Interviewer: The target is the Rhodothermus hydrogenase maturation factor HypA: MHELSIARELVRLIEAEARRAGARRVRSARVVLGARSHVSAEILQFYVTHLLDPEGPAAGLVLTCERQPMRFRCGPCRIDYEPSETDWRCPRCGRIGELLETGDEVFLESLEIECAPQPNT

The starting antibody Fv, numbered sequentially along each chain, is: VH: EVQLVESGGGLVQPGGSLRLSCAASGFKIFGYPIHWVRQAPGKGLEWVASIYPRFDAISYADSVKGRFTISADTSKNTAYLQMNSLRAEDTAVYYCARKGRKIGIQIGGREHPYYWGQGTLVTVSS VL: DIQMTQSPSSLSASVGDRVTITCRASQSIGFRLAWYQQKPGKAPKLLIYSHDVLESGVPSRFSGSRSGTDFTLTISSLQPEDFATYYCQQNLLILKLTFGQGTKVEIK

Predicted starting complex, target first:
Amino acid sequence: MHELSIARELVRLIEAEARRAGARRVRSARVVLGARSHVSAEILQFYVTHLLDPEGPAAGLVLTCERQPMRFRCGPCRIDYEPSETDWRCPRCGRIGELLETGDEVFLESLEIECAPQPNT
Amino acid sequence: EVQLVESGGGLVQPGGSLRLSCAASGFKIFGYPIHWVRQAPGKGLEWVASIYPRFDAISYADSVKGRFTISADTSKNTAYLQMNSLRAEDTAVYYCARKGRKIGIQIGGREHPYYWGQGTLVTVSS
Amino acid sequence: DIQMTQSPSSLSASVGDRVTITCRASQSIGFRLAWYQQKPGKAPKLLIYSHDVLESGVPSRFSGSRSGTDFTLTISSLQPEDFATYYCQQNLLILKLTFGQGTKVEIK
Repeated sequence: MHELSIARELVRLIEAEARRAGARRVRSARVVLGARSHVSAEILQFYVTHLLDPEGPAAGLVLTCERQPMRFRCGPCRIDYEPSETDWRCPRCGRIGELLETGDEVFLESLEIECAPQPNT
Repeated sequence: EVQLVESGGGLVQPGGSLRLSCAASGFKIFGYPIHWVRQAPGKGLEWVASIYPRFDAISYADSVKGRFTISADTSKNTAYLQMNSLRAEDTAVYYCARKGRKIGIQIGGREHPYYWGQGTLVTVSS
Repeated sequence: DIQMTQSPSSLSASVGDRVTITCRASQSIGFRLAWYQQKPGKAPKLLIYSHDVLESGVPSRFSGSRSGTDFTLTISSLQPEDFATYYCQQNLLILKLTFGQGTKVEIK
């Protein structure tokens, strides 16, 4: 399952980062989902919730997913555009622009963690 | 195991042409941006051209636009840099490069070029 | 085009020194900056990506930071093996990689 494989890797990274940071709790994780990755945020959240250690610092974290479409920039027309699946040409001039975002990436953007209180002020 | 192997460098006269190859193994070039980066003797890294075969997307540095053509043959899993109207300032070691593995989730953003070939020397000289 | 202005062009330092190299982008690139180390006769080696994330196997004495369009590579305690040239590189545009001109770090 595509989402299950991603969820396993995501959980591994979250738990590893929590250990590295000495986190008491992981409150949230923000994931960028490329629109062309075909990853369902709902299915991903389902698997992440079930794969996390229920006794660990990341139990119950909120997974936030940001959609990132394919994007091009047309320099001459001074626009950014989201092309269709079959036509990457600028809608204004018909030239293929510069690629900004492929829309097929999936990555962990950030974690919100709580650490032990600092020993001094 | 991802590998990139450049070939086709050599000695050429000004105004001449060469075709560089970047043979890829361990992955399909269809699914990845492939970059050419050059380094003149004793100088810094200069990006030359890129191709992303899946999206038919190509970009060139201004210094080579109109003279160089990047292409890919997915059946041979090889990218090419056709260099025409060569000048002395094109003398450099030419690398091809690919970004890191996309399969894993990485904290804090997209991957930057990670896999590099060993380079092939192009000398433009009378 | 996005230009990366790297400074200094070269520096000399002793083993154990703190070394700082800076790179300024000509426009906002967010966090899309990498640092590379290159030794003579070798291909560049990725050290840091996303401005401050260490690549696997890179020593913790290397770190990156950002203030707006200014990016910094720091070596907290210079070691003999850190003699190399360092480059910053942006990839805001996936198919347009712009490098700084490089900083040569020499052992005093």

Where do they meet?

Designer: Mainly along HypA's Glu98 to Leu108, which mixes acidic and hydrophobic side chains, and its helix around Leu10. Every structure and binding outcome here is computed, not measured.

Interviewer: Is heavy-chain phenylalanine 55 to tyrosine, with light-chain valine 53 to phenylalanine, a downgrade from the start?

Designer: No, a predicted upgrade, and it becomes the reference we build on. Light-chain Phe53 reaches HypA's Glu17, Leu108, Ser110 and Leu111, where valine makes no lasting contact. Heavy-chain Tyr55 trades target Arg36 for Leu99, and the pose shifts. Either substitution could be responsible.

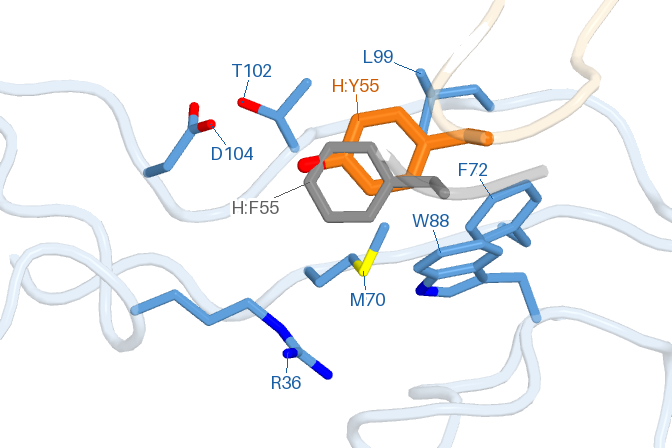
Heavy-chain phenylalanine 55 (gray) to tyrosine (orange), with target Arg36, Trp88 and Leu99 in blue. Only one of the repeated predictions is pictured each time, with dashes for its possible hydrogen bonds; the text follows the consensus of the predictions, so the two can differ.

Interviewer: Are heavy-chain alanine 57 to isoleucine, glutamine 106 to phenylalanine and glycine 108 to valine worth keeping?

Designer: Not especially; predicted binding barely changes, so the reference stays. In a shifted pose, the isoleucine adds target Phe72 and Trp88, and the phenylalanine lies against the helix. The valine loses glycine's backbone hydrogen bond to target Leu108, perhaps cancelling those gains.

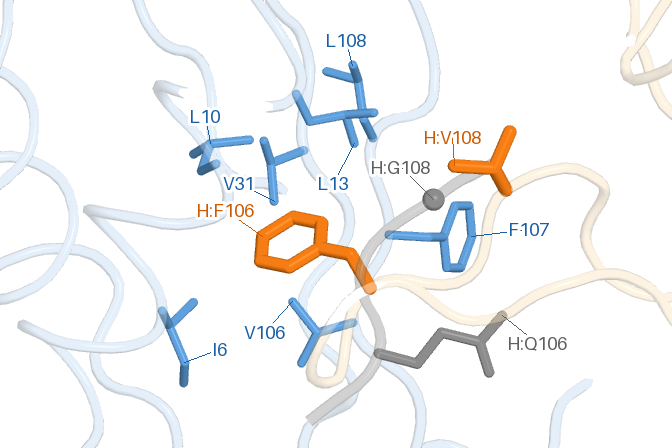
Heavy-chain glutamine 106 to phenylalanine and glycine 108 to valine, with target Leu10, Leu13 and Leu108.

Interviewer: Light-chain phenylalanine 53 to tryptophan and leucine 93 to phenylalanine: good idea or bad?

Designer: Neither; modelled binding holds steady, and they are left out. The tryptophan keeps most contacts but loses target Ser110, while light-chain Phe93 rests on target Leu100 just as leucine does.

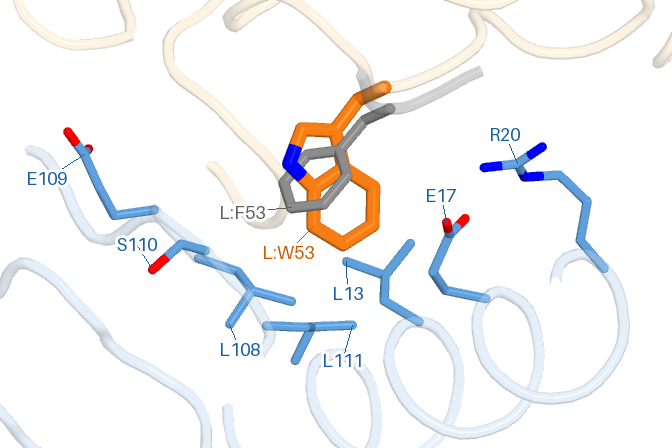
Light-chain phenylalanine 53 to tryptophan, with target Glu17, Leu108 and Leu111.

Interviewer: Which way do heavy-chain glycine 31 to asparagine and glutamate 111 to threonine shift affinity?

Designer: Downward, in the prediction. Heavy-chain position 31 has no steady contact either way, and threonine removes a negative charge near target Glu105, which would ordinarily help. The contacts don't explain this decline.

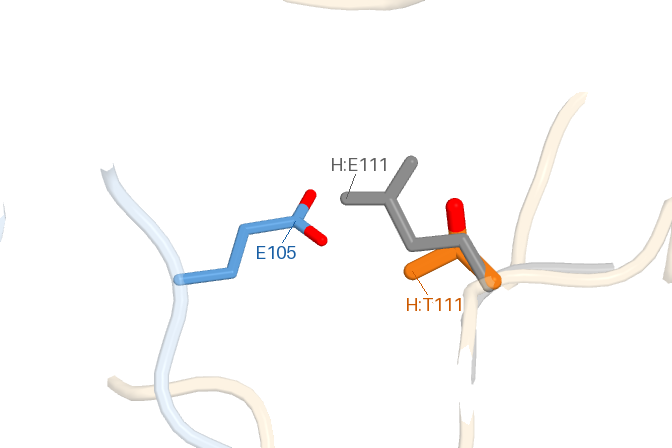
Heavy-chain glutamate 111 to threonine, with target Glu105.

Interviewer: Would heavy-chain isoleucine 107 to alanine strengthen the grip?

Designer: No, predicted binding stays roughly level, and the reference stands. Isoleucine touches target Ile6, Glu9 and Val106, whereas alanine meets Phe107 in a shifted pose. That rearrangement may compensate for the smaller side chain.

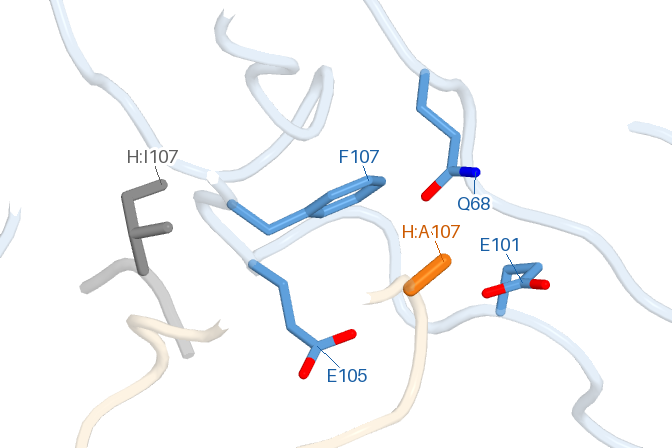
Heavy-chain isoleucine 107 to alanine, the old binder overlaid on the new pose, with target Glu105 and Phe107.

Interviewer: Is light-chain leucine 54 to serine, with isoleucine 94 to lysine, a downgrade?

Designer: Yes, a predicted downgrade. In the reference, the leucine touches target Arg20 and the isoleucine Leu99. Losing that nonpolar packing may hurt, but this design cannot be placed reliably, so its contacts are unknown.

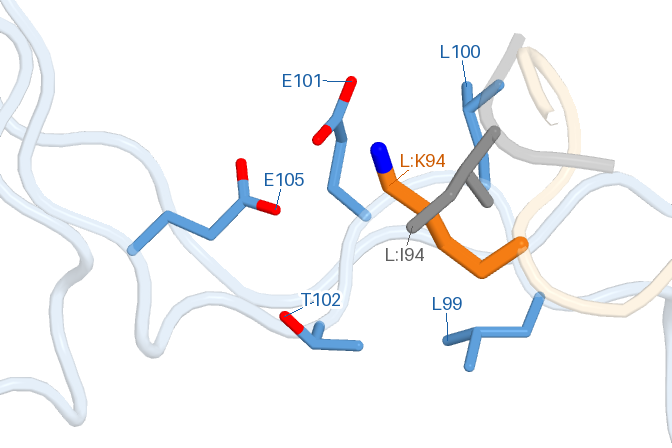
Light-chain isoleucine 94 to lysine, with target Leu99, Leu100 and Glu101.

Interviewer: Would light-chain leucine 92 to isoleucine be worth keeping?

Designer: No, computed binding declines. Leucine grazes target Glu101 and isoleucine grazes Leu100, while light-chain Phe53 loses target Ser110. Such small changes leave the cause unclear.

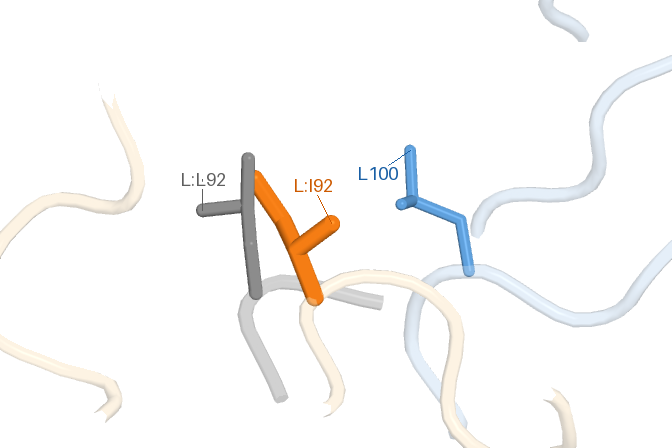
Light-chain leucine 92 to isoleucine, with target Leu100.

Interviewer: Light-chain leucine 93 to tyrosine: good idea or bad?

Designer: Good; predicted affinity rises sharply, making this the reference. Tyrosine keeps the contact with target Leu100 and adds a hydrogen bond to Arg73. Hydrogen bonds also appear between the backbones of light-chain Ile94 and target Leu100, and from heavy-chain Tyr55 to target Arg36. Phenylalanine's earlier level result suggests the hydroxyl matters, though that design carries a second substitution.

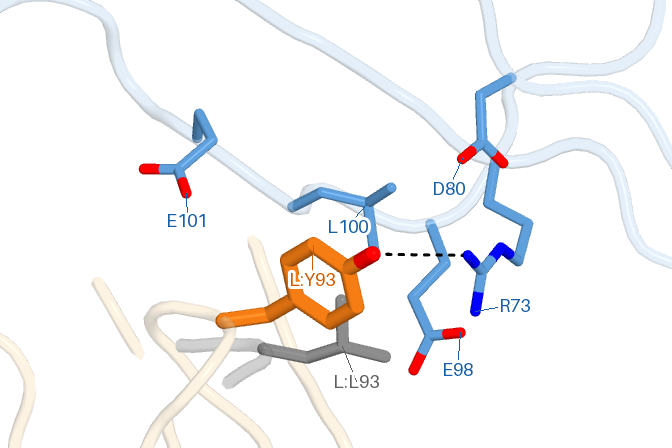
Light-chain leucine 93 to tyrosine, with target Arg73 and Leu100.

Interviewer: Where do heavy-chain alanine 57 to valine and arginine 110 to glutamate take affinity?

Designer: Steeply downward, as modelled. Arginine forms salt bridges with target Glu101 and Glu105; glutamate loses both and is probably repelled. The valine also gives up alanine's contact with target Leu99 and the pose moves, so charge may not be the only cause.

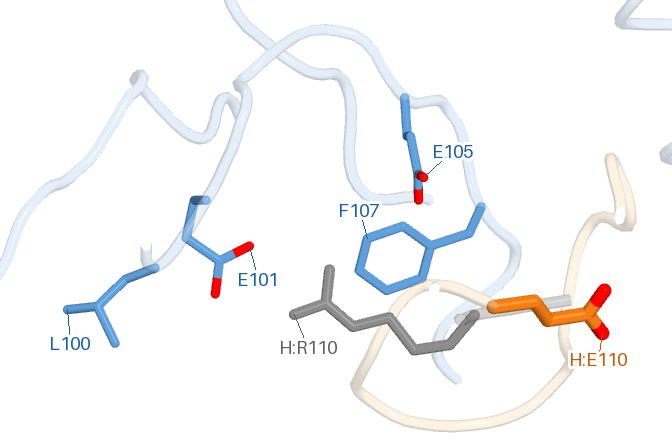
Heavy-chain arginine 110 to glutamate, with target Glu101, Glu105 and Phe107.

Interviewer: Would heavy-chain serine 59 to tyrosine and arginine 101 to lysine tighten the hold?

Designer: No, they are expected to weaken it. Tyrosine exchanges serine's hydrogen bond to target Glu98 for packing there and a bond to Leu99's backbone, while light-chain Tyr93 loses target Arg73. Neither residue at heavy-chain 101 makes steady contact. No clear cause emerges.

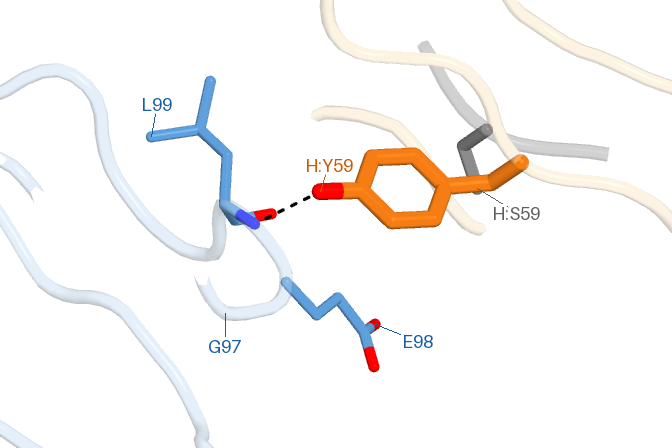
Heavy-chain serine 59 to tyrosine, with target Glu98 and Leu99.

Interviewer: Should heavy-chain serine 59 to alanine, with light-chain lysine 96 to arginine, count as a downgrade?

Designer: No, a computed upgrade and the new reference. Alanine rests against target Glu98 in place of serine's hydrogen bond, and arginine keeps lysine's salt bridge to it. Arginine's broader charged group may fit better, but the substitutions aren't separated. Light-chain Tyr93 loses target Arg73 here too, so that bond seems dispensable.

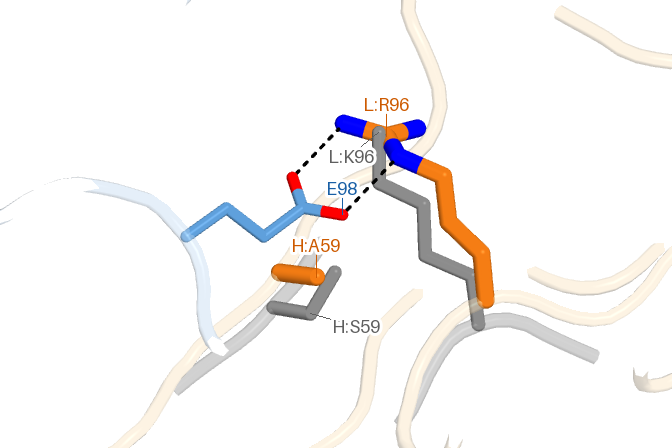
Light-chain lysine 96 to arginine and heavy-chain serine 59 to alanine, with target Glu98.

Interviewer: Is light-chain arginine 96 to proline worth adopting?

Designer: No, predicted binding falls. Proline makes no lasting target contact, the salt bridge to HypA's Glu98 disappears, and the pose shifts. A positive charge here probably helps anchor the loop.

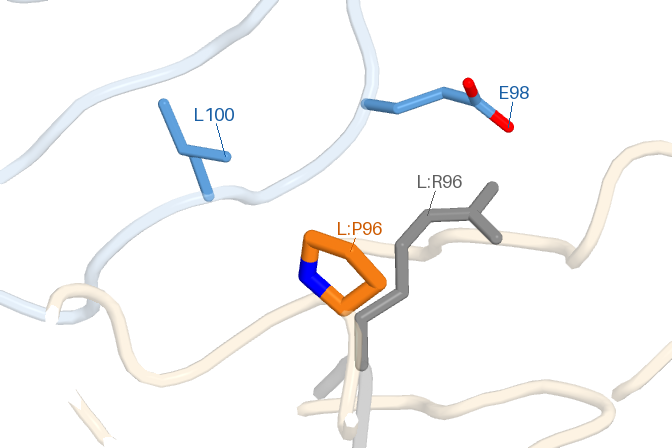
Light-chain arginine 96 to proline, with target Glu98 and Leu100.

Interviewer: Heavy-chain isoleucine 107 to valine, plus light-chain glycine 30 to arginine and leucine 54 to tyrosine: good idea or bad?

Designer: Good; modelled affinity rises, and this becomes the reference. Valine keeps isoleucine's contacts. Arginine, where glycine has no steady partner, forms salt bridges with target Glu66 and Glu109, despite HypA's own Arg30 nearby. Tyrosine still touches target Arg20 and adds a backbone hydrogen bond to Glu17. The new polar contacts plausibly help, though none is isolated.

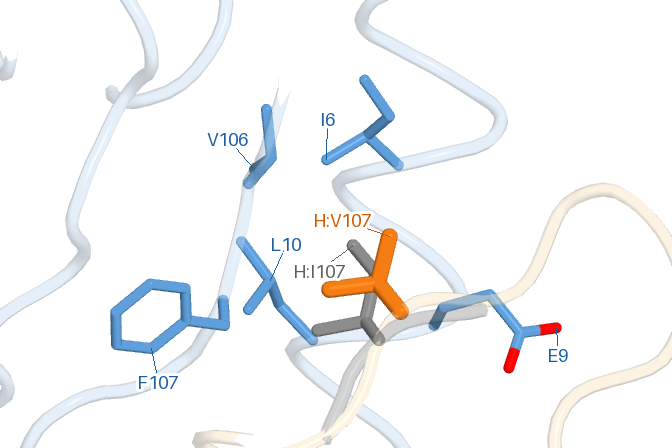
Heavy-chain isoleucine 107 to valine, with target Ile6, Glu9, Leu10 and Val106.

Interviewer: In which direction does light-chain isoleucine 94 to proline move affinity?

Designer: Downward, by prediction. Isoleucine lies against target Leu99 and Leu100, bonding to the latter's backbone; proline only brushes Leu100 and Glu101. Its rigid ring and missing amide hydrogen probably disrupt that pairing.

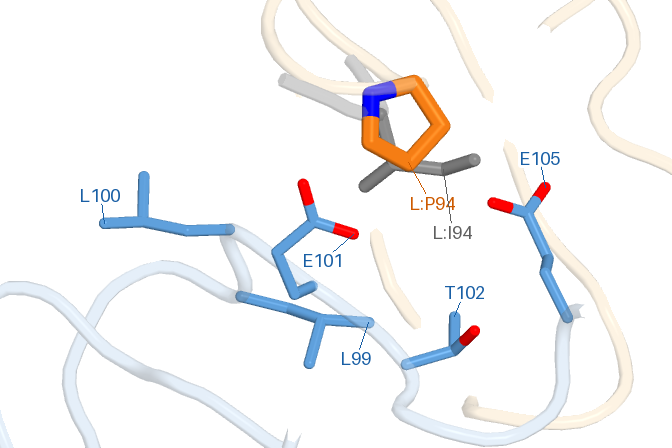
Light-chain isoleucine 94 to proline, with target Leu99, Leu100 and Glu101.

Interviewer: Which design is best overall?

Designer: The one with heavy-chain Tyr55, Ala59 and Val107 and light-chain Arg30, Phe53, Tyr54, Tyr93 and Arg96. Its interface is confidently modelled, and it is predicted to bind far better than the start: VH: EVQLVESGGGLVQPGGSLRLSCAASGFKIFGYPIHWVRQAPGKGLEWVASIYPRYDAIAYADSVKGRFTISADTSKNTAYLQMNSLRAEDTAVYYCARKGRKIGIQVGGREHPYYWGQGTLVTVSS VL: DIQMTQSPSSLSASVGDRVTITCRASQSIRFRLAWYQQKPGKAPKLLIYSHDFYESGVPSRFSGSRSGTDFTLTISSLQPEDFATYYCQQNLYILRLTFGQGTKVEIK

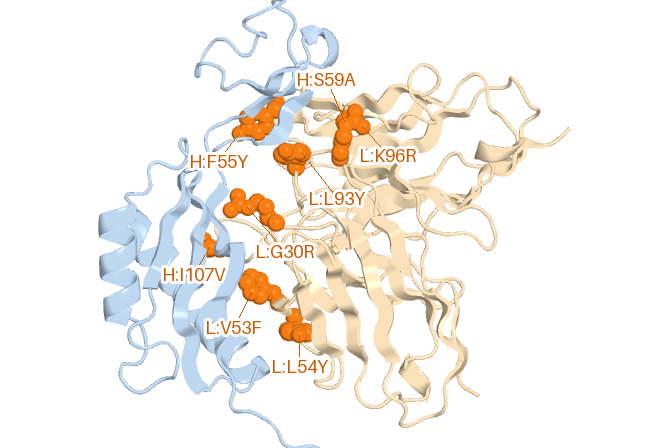
The final complex, with the target pale blue, the binder pale orange and substituted side chains as orange spheres.

Interviewer: What does HypA want from a binder?

Designer: The predictions favor positive side chains facing its glutamates: heavy-chain Arg110 at Glu101 and Glu105, light-chain Arg96 at Glu98, and light-chain Arg30 at Glu66 and Glu109. They favor aromatics on its hydrophobic patches, most clearly light-chain Tyr93 on Leu100, with heavy-chain Tyr55 by Trp88 and light-chain Phe53 by Leu108 supported as a pair. Light-chain Ile94 and heavy-chain Gly108 supply backbone pairing.

They disfavor proline at light-chain 94 or 96, isoleucine at light-chain 92 and, judging from combined substitutions, an acid at heavy-chain 110 or lysine at light-chain 94. Extra bulk alone brings no dependable predicted gain.